The target is a bacterial HEPN domain-containing protein.

Target sequence: MTPGEKQIDVIRFWWSKAQDSLNSAKREFEAGAFSFAINRLYYAVFYGVSAALLERGLVFKKHSGVRATFQREFIKSQLLDVKWGKLYDQLFEDRQEGDYIALIEFEKEYNEKQIQNCNQFLENLLPLIKSLQKEQN

Starting nanobody, numbered sequentially along the chain: EVQLVESGGGLVQAGGSLRLSCAASGSTVSTHTMGWYRQAPGKQRVVVASIYPNGDTFYSNSVKGRFTISRDNAKNTVYLQMNSLKPEDTAVYYCWLTLNGYAVYWGQGTQVTVSS

Predicted starting complex, target first:
Amino acid sequence: MTPGEKQIDVIRFWWSKAQDSLNSAKREFEAGAFSFAINRLYYAVFYGVSAALLERGLVFKKHSGVRATFQREFIKSQLLDVKWGKLYDQLFEDRQEGDYIALIEFEKEYNEKQIQNCNQFLENLLPLIKSLQKEQN
Amino acid sequence: EVQLVESGGGLVQAGGSLRLSCAASGSTVSTHTMGWYRQAPGKQRVVVASIYPNGDTFYSNSVKGRFTISRDNAKNTVYLQMNSLKPEDTAVYYCWLTLNGYAVYWGQGTQVTVSS
């Protein structure tokens, strides 16, 4: 399936939300709001993956549908390293309430690592989203 | 404007080696994520390797252990050392660069052909 012009606009919008969410996570981290930062990191990868799936004509109502299809279409297919599937799963679980508020030092070092990982996640996903490629030369 | 120029492709026998170069202009290789994709005939472009500003690298499973990505900041160039080449590595290899995660710039590509 090839994307239409309307689909391309939505793909670009979701990608911009992925980048905005990553930037929000960095700001929340700098402000010491570690639980909010982790929440924003999940949405960064969620929106990024949603853009990549829409490129293939796939749209979902539920976060679990996005997760499952990402694992199948990108990870099990070996288009991306398994480490990125593990990152997505970890952030999916981290967004659940309550598990992380009590561990402040763990959350800070964990946040720093996950911000770096999410930046790299999006960088590796971007080349797989044809509608986001600029014409060269 | 960012421009990427690949070189170093060619014909090589299986088991041989090649070193690809990607010279960048209009941007600094050390401050952006760069990497290599390849496209075999009739297939989509797929990732080969990436190098990040902090020096971390990523390799696809098909090339891990055989290919090495590196950069030379003084020459503003990224390299792909390809060892133990297989016929399956035959493809056009594209250098790419991303600006802050919003855009991907591609080179024109360099042909690598691995004969059995």
């Amino acid at each position: 399936m090839t994307p239409g012009e309307k689909q391309i606009d939505v793909i670009r919008f979701w990608w911009s939300k992925a980048q905005d969410s990553l930037n929000s996570a960095k700001r929340e981290f700098e402000a010491g709001a570690f639980s909010f930062a982790i929440n924003r990191l999940y949405y960064a990868v969620f929106y990024g993956v949603s853009a990549a799936l829409l490129e293939r004509g796939l749209v979902f109502k539920k976060h679990s549908g996005v997760r499952a299809t990402f694992q199948r279409e990108f990870i099990k297919s070996q288009l991306l390293d398994v480490k990125w599937g593990k990152l997505y799963d970890q952030l999916f679980e981290d967004r659940q309430e309550g598990d992380y508020i009590a561990l402040i030092e763990f959350e800070k070092e964990y946040n720093e690592k996950q911000i770096q990982n999410c930046n790299q996640f999006l960088e590796n996903l971007l080349p797989l989203i044809k509608s986001l490629q600029k014409e060269q030369n | 404007e960012v421009q990427l120029v690949e070189s170093g492709g060619g014909l090589v026998q299986a088991g041989g080696s090649l070193r690809l170069s990607c010279a960048a202009s209009g941007s600094t290789v050390s401050t952006h994520t760069m990497g290599w994709y390849r496209q075999a005939p009739g297939k989509q472009r797929v990732v080969v390797a990436s190098i990040y500003p902090n020096g971390d690298t990523f390799y696809s499973n098909s090339v891990k252990g055989r290919f090495t990505i590196s950069r030379d900041n003084a020459k503003n160039t990224v390299y792909l050392q390809m060892n133990s080449l297989k016929p399956e590595d035959t493809a056009v290899y594209y250098c790419w660069l991303t600006l802050n995660g919003y855009a991907v710039y591609w080179g024109q590509g360099t042909q690598v052909t691995v004969s059995s």

All structures and binding effects here are predictions, computed from modelled interfaces rather than measured.

Round 1. What do Y52→F/G101→L, in the nanobody's CDR2 and CDR3, do to the starting design?

Result: The pair is expected to enhance affinity, and this variant becomes the working design. Binder G101 made backbone hydrogen bonds to target W15 and Q19. Leucine keeps the W15 bond and packs against Q19, L122 and E123, plausibly filling space that glycine left empty. Binder F52 still rests on target Q120 but lacks tyrosine's hydrogen bond to N124. This round alone cannot divide the credit.

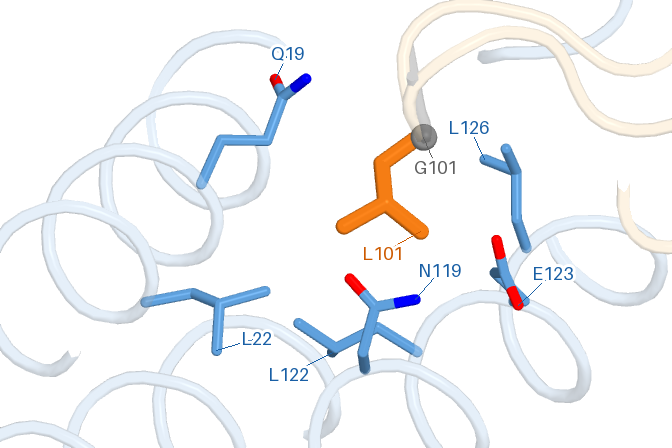
G101→L near target Q19, L122 and E123, with the old side chain gray, the new one orange and target residues blue. The close-ups each come from a single predicted structure, whose polar contacts are dashed; the description keeps to bonds found in a majority of the models.

Round 2. What happens with F52→Y alone, which restores the hydroxyl in CDR2?

Result: Computed binding goes down, so F52 stays. Tyrosine packs on target Q120 and regains its hydrogen bond to N124, but binder D56 loses its bond to Q120. The hydroxyl may disturb the neighboring polar contacts by more than it contributes.

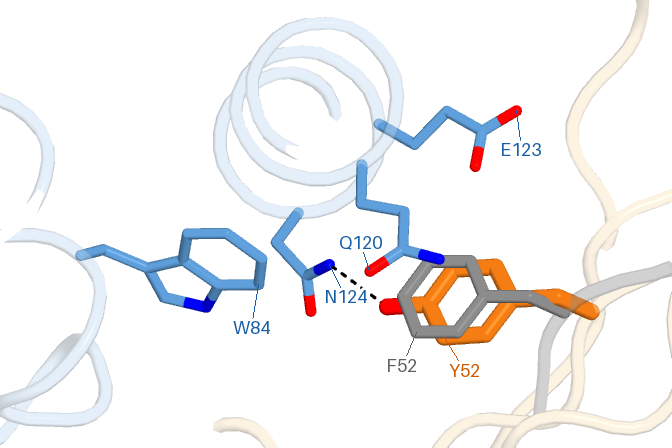
F52→Y beside target W84, Q120 and N124.

Round 3. How does the working design respond to W96→Y/L101→Q, both in CDR3?

Result: The variant falls far behind in the prediction and is dropped. Binder W96 lay against target P127, and L101 against Q19, L122 and E123. A smaller ring and a polar amide could each weaken that packing, but the variant has no reliable modelled placement in which to check.

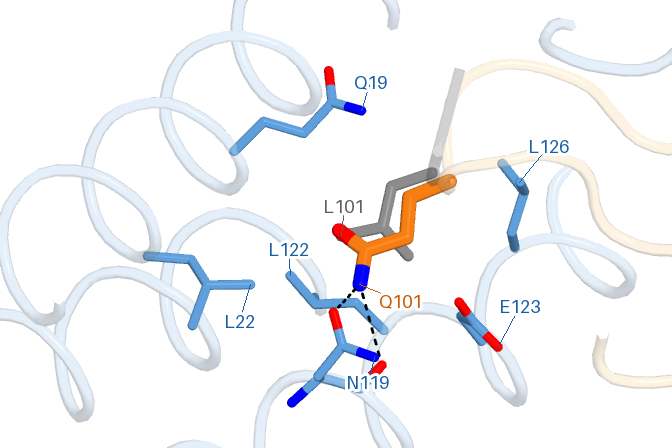
L101→Q among target Q19, L22, L122 and E123.

Round 4. What is the effect of L101→V/Y105→D in CDR3?

Result: These replacements are expected to reduce affinity sharply, and neither is kept. Valine has less reach toward target L122 than leucine, while aspartate removes the binder ring that packed on target K134. The model cannot place the variant with confidence, so either change could be responsible.

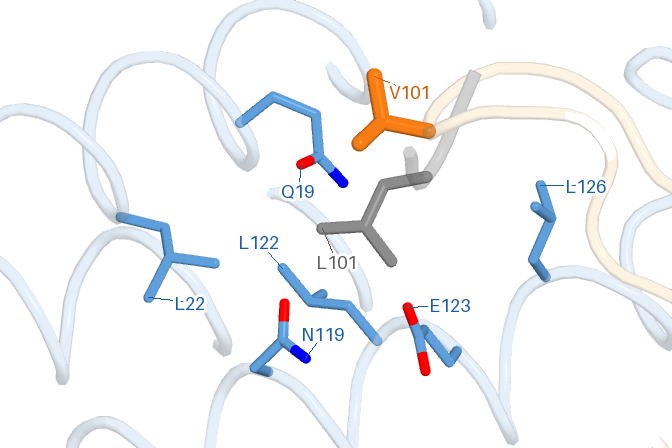
L101→V with target Q19, L122 and E123.

Round 5. How does F58→N, an exchange of a CDR2 ring for a small amide, fare?

Result: Computed binding goes up by a large margin, and N58 joins the working design. Binder F58 only grazed target W84. Asparagine hydrogen-bonds to K83 and packs against both K83 and W84. A compact polar group seems to suit this partly charged patch better than a bulky hydrophobic one.

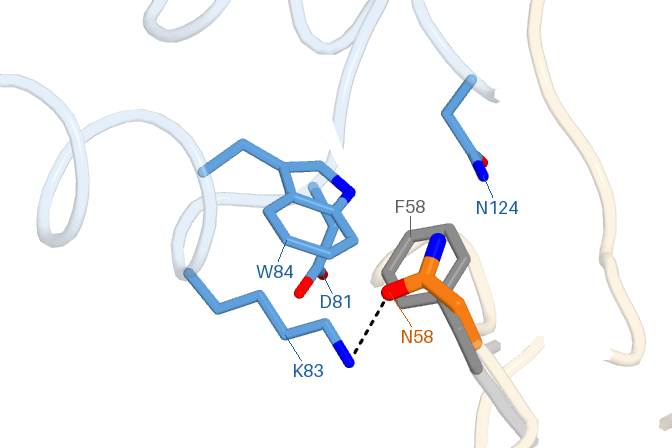
F58→N next to target D81, K83 and W84.

Round 6. What follows from N54→V, also in CDR2?

Result: It comes out behind in the prediction, and N54 is retained. The binder's asparagine hydrogen-bonded to target Q116, whereas valine, with no polar side-chain atoms, merely brushes Q116 and Q120. Losing that bond is the likely cost, and a new contact between binder W106 and target Q136 does not make up for it.

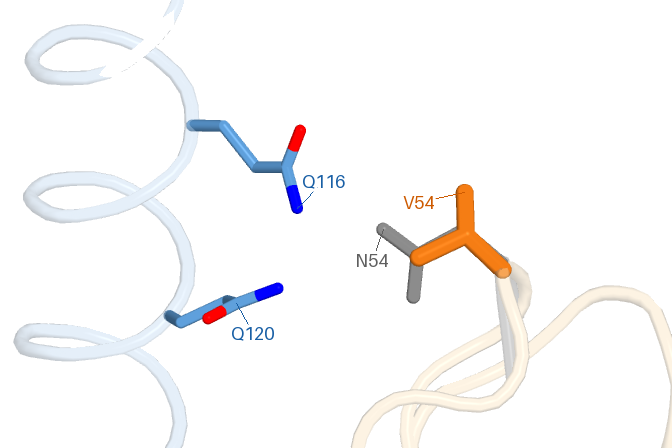
N54→V facing target Q116 and Q120.

Round 7. What do the CDR3 replacements N100→G/Y102→K/V104→S do together?

Result: They are expected to enhance affinity, and all are carried into the working design. Binder G100, like the asparagine before it, hardly meets target E123 and L126. K102 only skims Q19, L126 and L132, where tyrosine packed on Q19. S104 keeps valine's contacts with L126 and P127 but not Q133.

The framework contacts also change. Binder Y37 leaves target P127 to pack on L79 and hydrogen-bond to its backbone, and binder V46 moves from L79 to Q78. Binder N58 loses its packing on target W84. The benefit may lie in this resettling, though no single replacement can be credited.

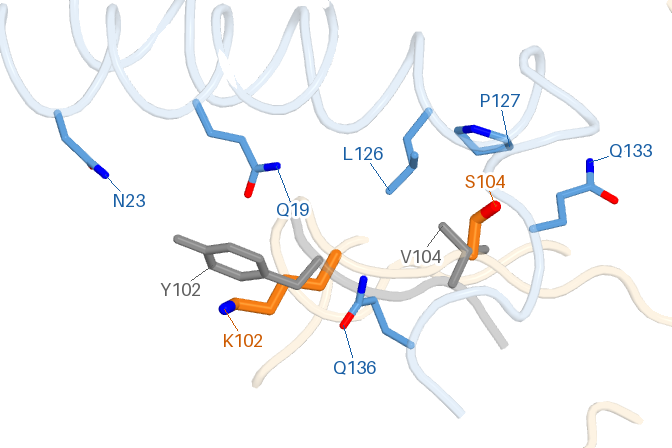
V104→S and Y102→K near target Q19, L126, P127 and Q133.

Round 8. Where does F52→Y/L99→R, spanning CDR2 and CDR3, leave the design?

Result: Computed binding drops steeply, and the working design stands. Binder F52 was packing on target W84, Q120 and N124, while L99 had no consistent target contact. No dependable pose emerges for the variant. Tyrosine was already unfavorable in round 2, and arginine may add trouble by altering the CDR3 loop.

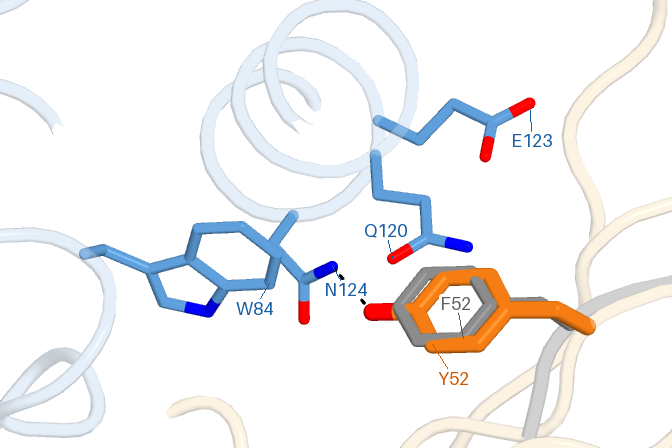
F52→Y with target W84, Q120, E123 and N124.

Round 9. What about T33→V/S50→R/L101→M, which touches every CDR?

Result: This set comes out far behind in the prediction and is discarded. Binder T33 and S50 hydrogen-bonded to target E123 and N124, respectively. Valine removes the first hydroxyl, arginine puts a long charged chain in place of the second, and methionine changes the shape that fitted against target W15 and L122. With the binding geometry uncertain, these remain possible causes only.

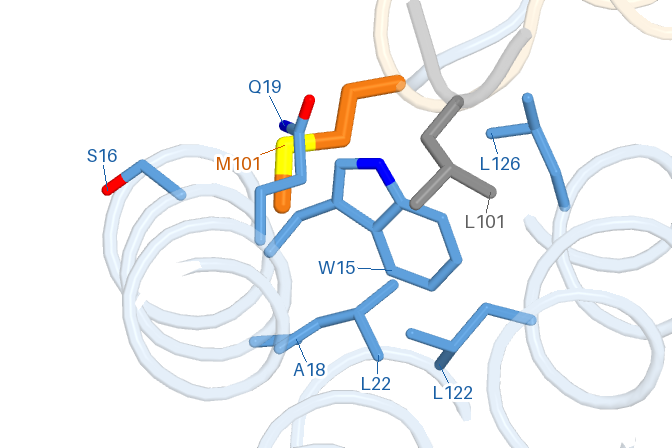
L101→M laid onto the earlier design's pose, near target W15, Q19 and L122.

Round 10. How does D56→N/L101→E/S104→T, in CDR2 and CDR3, compare with the working design?

Result: A large reduction in affinity is expected, so nothing is adopted. Binder D56 hydrogen-bonded to target Q116 and Q120, and S104 sat against L126 and P127. Their replacements are chemically mild, whereas glutamate at binder position 101 would bring a negative charge beside target L122 and E123. That makes it a reasonable suspect, but there is no trustworthy pose to confirm it.

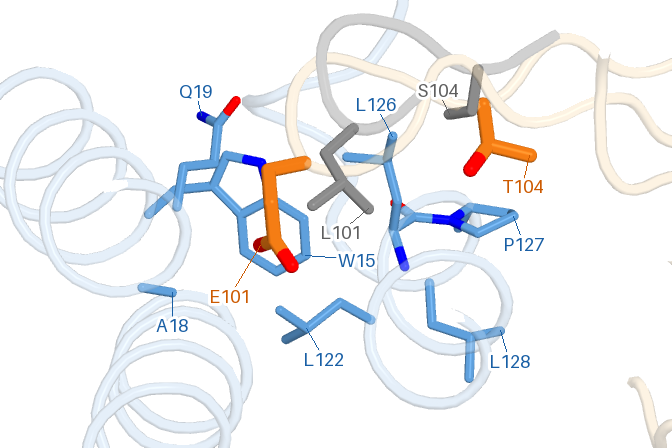
L101→E and S104→T laid onto the earlier design's pose, with target W15, L122, L126 and P127.

Round 11. What does A103→D do on its own in CDR3?

Result: Computed binding goes down sharply, and A103 stays. The binder's alanine lightly touched target L126 and L132, while aspartate finds no stable partner. The nanobody shifts, losing the contacts of its V47 with target D81, its N54 with Q116 and its T98 with L126. A charge beside those leucines may be unfavorable enough to displace the binder.

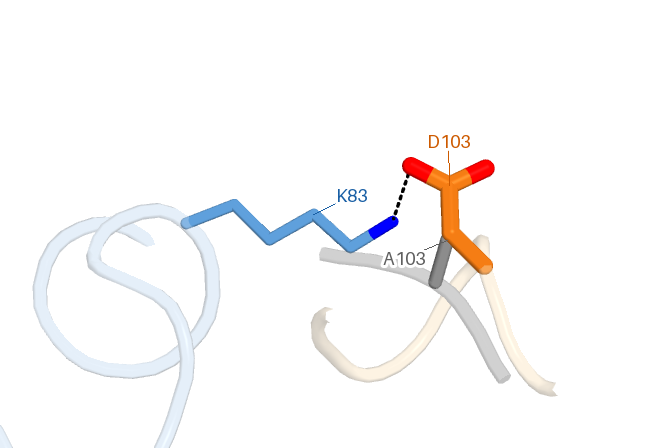
A103→D with target K83, the old binder laid onto the new pose.

Round 12. What happens when that replacement is paired with one in CDR1, as T28→S/A103→D?

Result: The pair also lands far behind in the prediction and is set aside. Binder T28 made no lasting contact with the target, and the variant cannot be positioned reliably. Aspartate in place of the alanine near target L126 and L132 was very costly alone, so it probably accounts for this loss too.

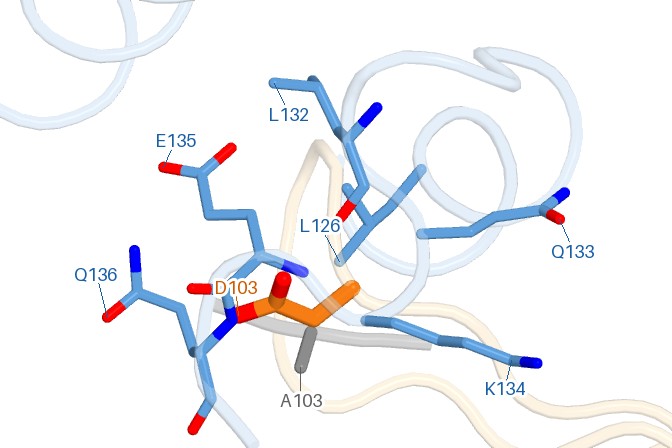
A103→D laid onto the earlier design's pose, near target L126, L132 and Q133.

Round 13. How does K102→H in CDR3 affect binding?

Result: It is expected to reduce affinity greatly, so K102 remains. Histidine makes a hydrogen bond to target Q19, which lysine only brushed. However, binder Y37 gives up its backbone bond to target L79 and its packing on L79 and L128, returning to P127. Binder V46 returns to target L79, and binder R45 gains a bond to the backbone of target P127. This partly reverses the rearrangement of round 7, suggesting that the framework's seating matters more than an extra local bond.

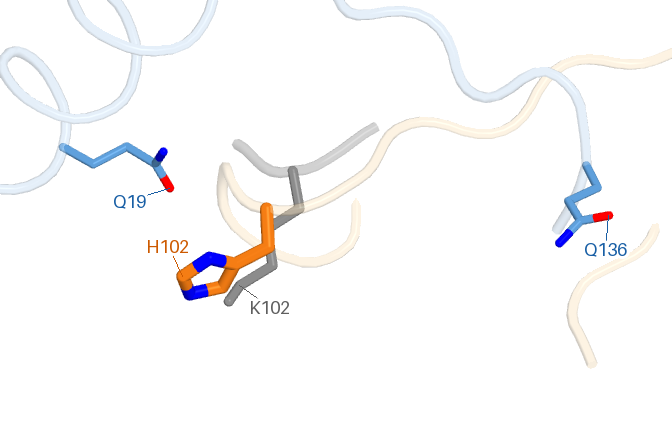
K102→H with target Q19 and Q136.

Round 14. What comes of D56→R/L101→A, in CDR2 and CDR3?

Result: Computed binding falls a long way, and the working design is unchanged. Arginine reverses the charge of the binder residue that bonded to target Q116 and Q120. Alanine removes most of the side chain that packed on W15, Q19, L122 and E123. Either could matter, and the modelled complex is too uncertain to separate them.

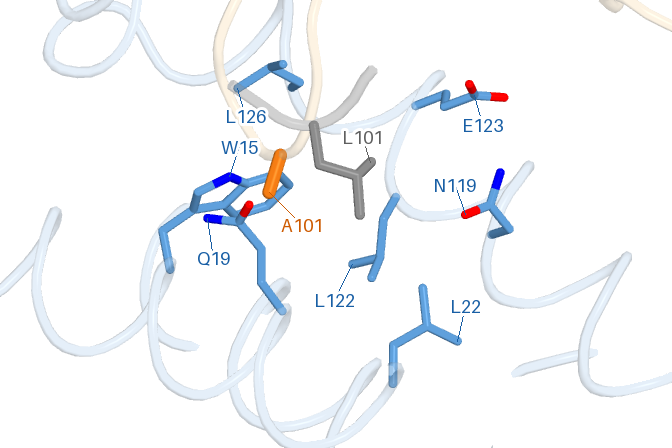
L101→A laid onto the earlier design's pose, among target W15, Q19, L122 and E123.

Round 15. What is the effect of removing a single CDR3 methyl group with A103→G?

Result: The variant comes out far behind in the prediction and is not kept. It has no convincing pose, and binder A103's faint contacts with target L126 and L132 do not explain so large a loss. Since aspartate also fares badly here, alanine may help hold the loop in shape.

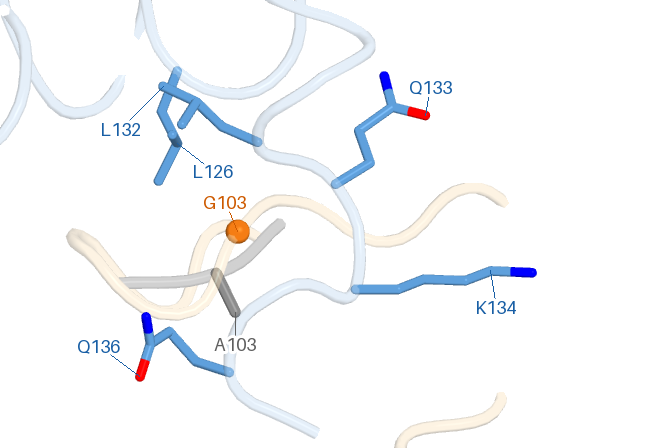
A103→G laid onto the earlier design's pose, beside target L126 and L132.

Round 16. How does D56→G/T98→E/L101→E, in CDR2 and CDR3, turn out?

Result: It is expected to reduce affinity substantially and is dropped. Glycine removes the binder side chain that bonded to target Q116 and Q120. The glutamates put charges where binder T98 packed on target L126 and P127 and binder L101 on W15 and L122. Burying those charges would probably be costly, though the variant's placement is unresolved.

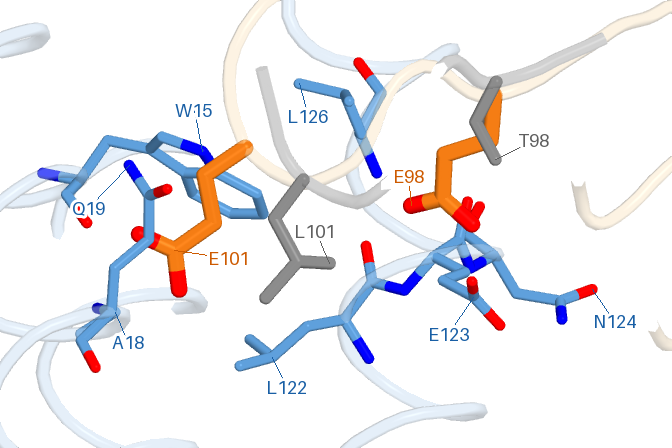
L101→E and T98→E laid onto the earlier design's pose, near target W15, L122, E123 and L126.

The best design overall is the one from round 7, carrying Y52→F/F58→N/N100→G/Y102→K/G101→L/V104→S. Its computed binding is far above that of the starting nanobody, and its interface is predicted with confidence.

Final sequence: EVQLVESGGGLVQAGGSLRLSCAASGSTVSTHTMGWYRQAPGKQRVVVASIFPNGDTNYSNSVKGRFTISRDNAKNTVYLQMNSLKPEDTAVYYCWLTLGLKASYWGQGTQVTVSS

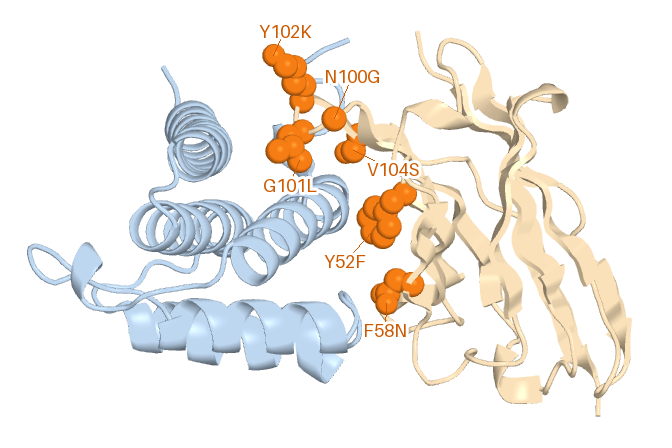
The whole final complex, with the target pale blue, the binder pale orange and side chains that differ from the start as orange spheres.

The predictions favor a binder that covers the target's helical surface from Q116 to L128 with a mix of packing and hydrogen bonds. Binder L101 fits against target W15, Q19, L122 and E123, while binder W96, T98, S104 and W106 gather around target P127. Every variant that replaces L101 does much worse, although each also carries other changes.

At the polar positions, the predictions favor short hydrogen-bonding side chains: binder T33 for target E123, S50 for N124, N54 for Q116, and D56 for Q116 and Q120. Phenylalanine is preferred to tyrosine at binder position 52, and asparagine to phenylalanine at 58, which ends up against target D81. The framework contributes too, with binder Y37, Q44, V46 and V47 holding the target's Q78–D81 loop.

The predictions argue against valine at binder position 54, histidine at 102, aspartate or glycine at 103 and, less certainly, charge at 98 or 101. They favor keeping lightly contacting residues such as K102 and A103, and judging any new hydrogen bond by what the rest of the interface gives up for it.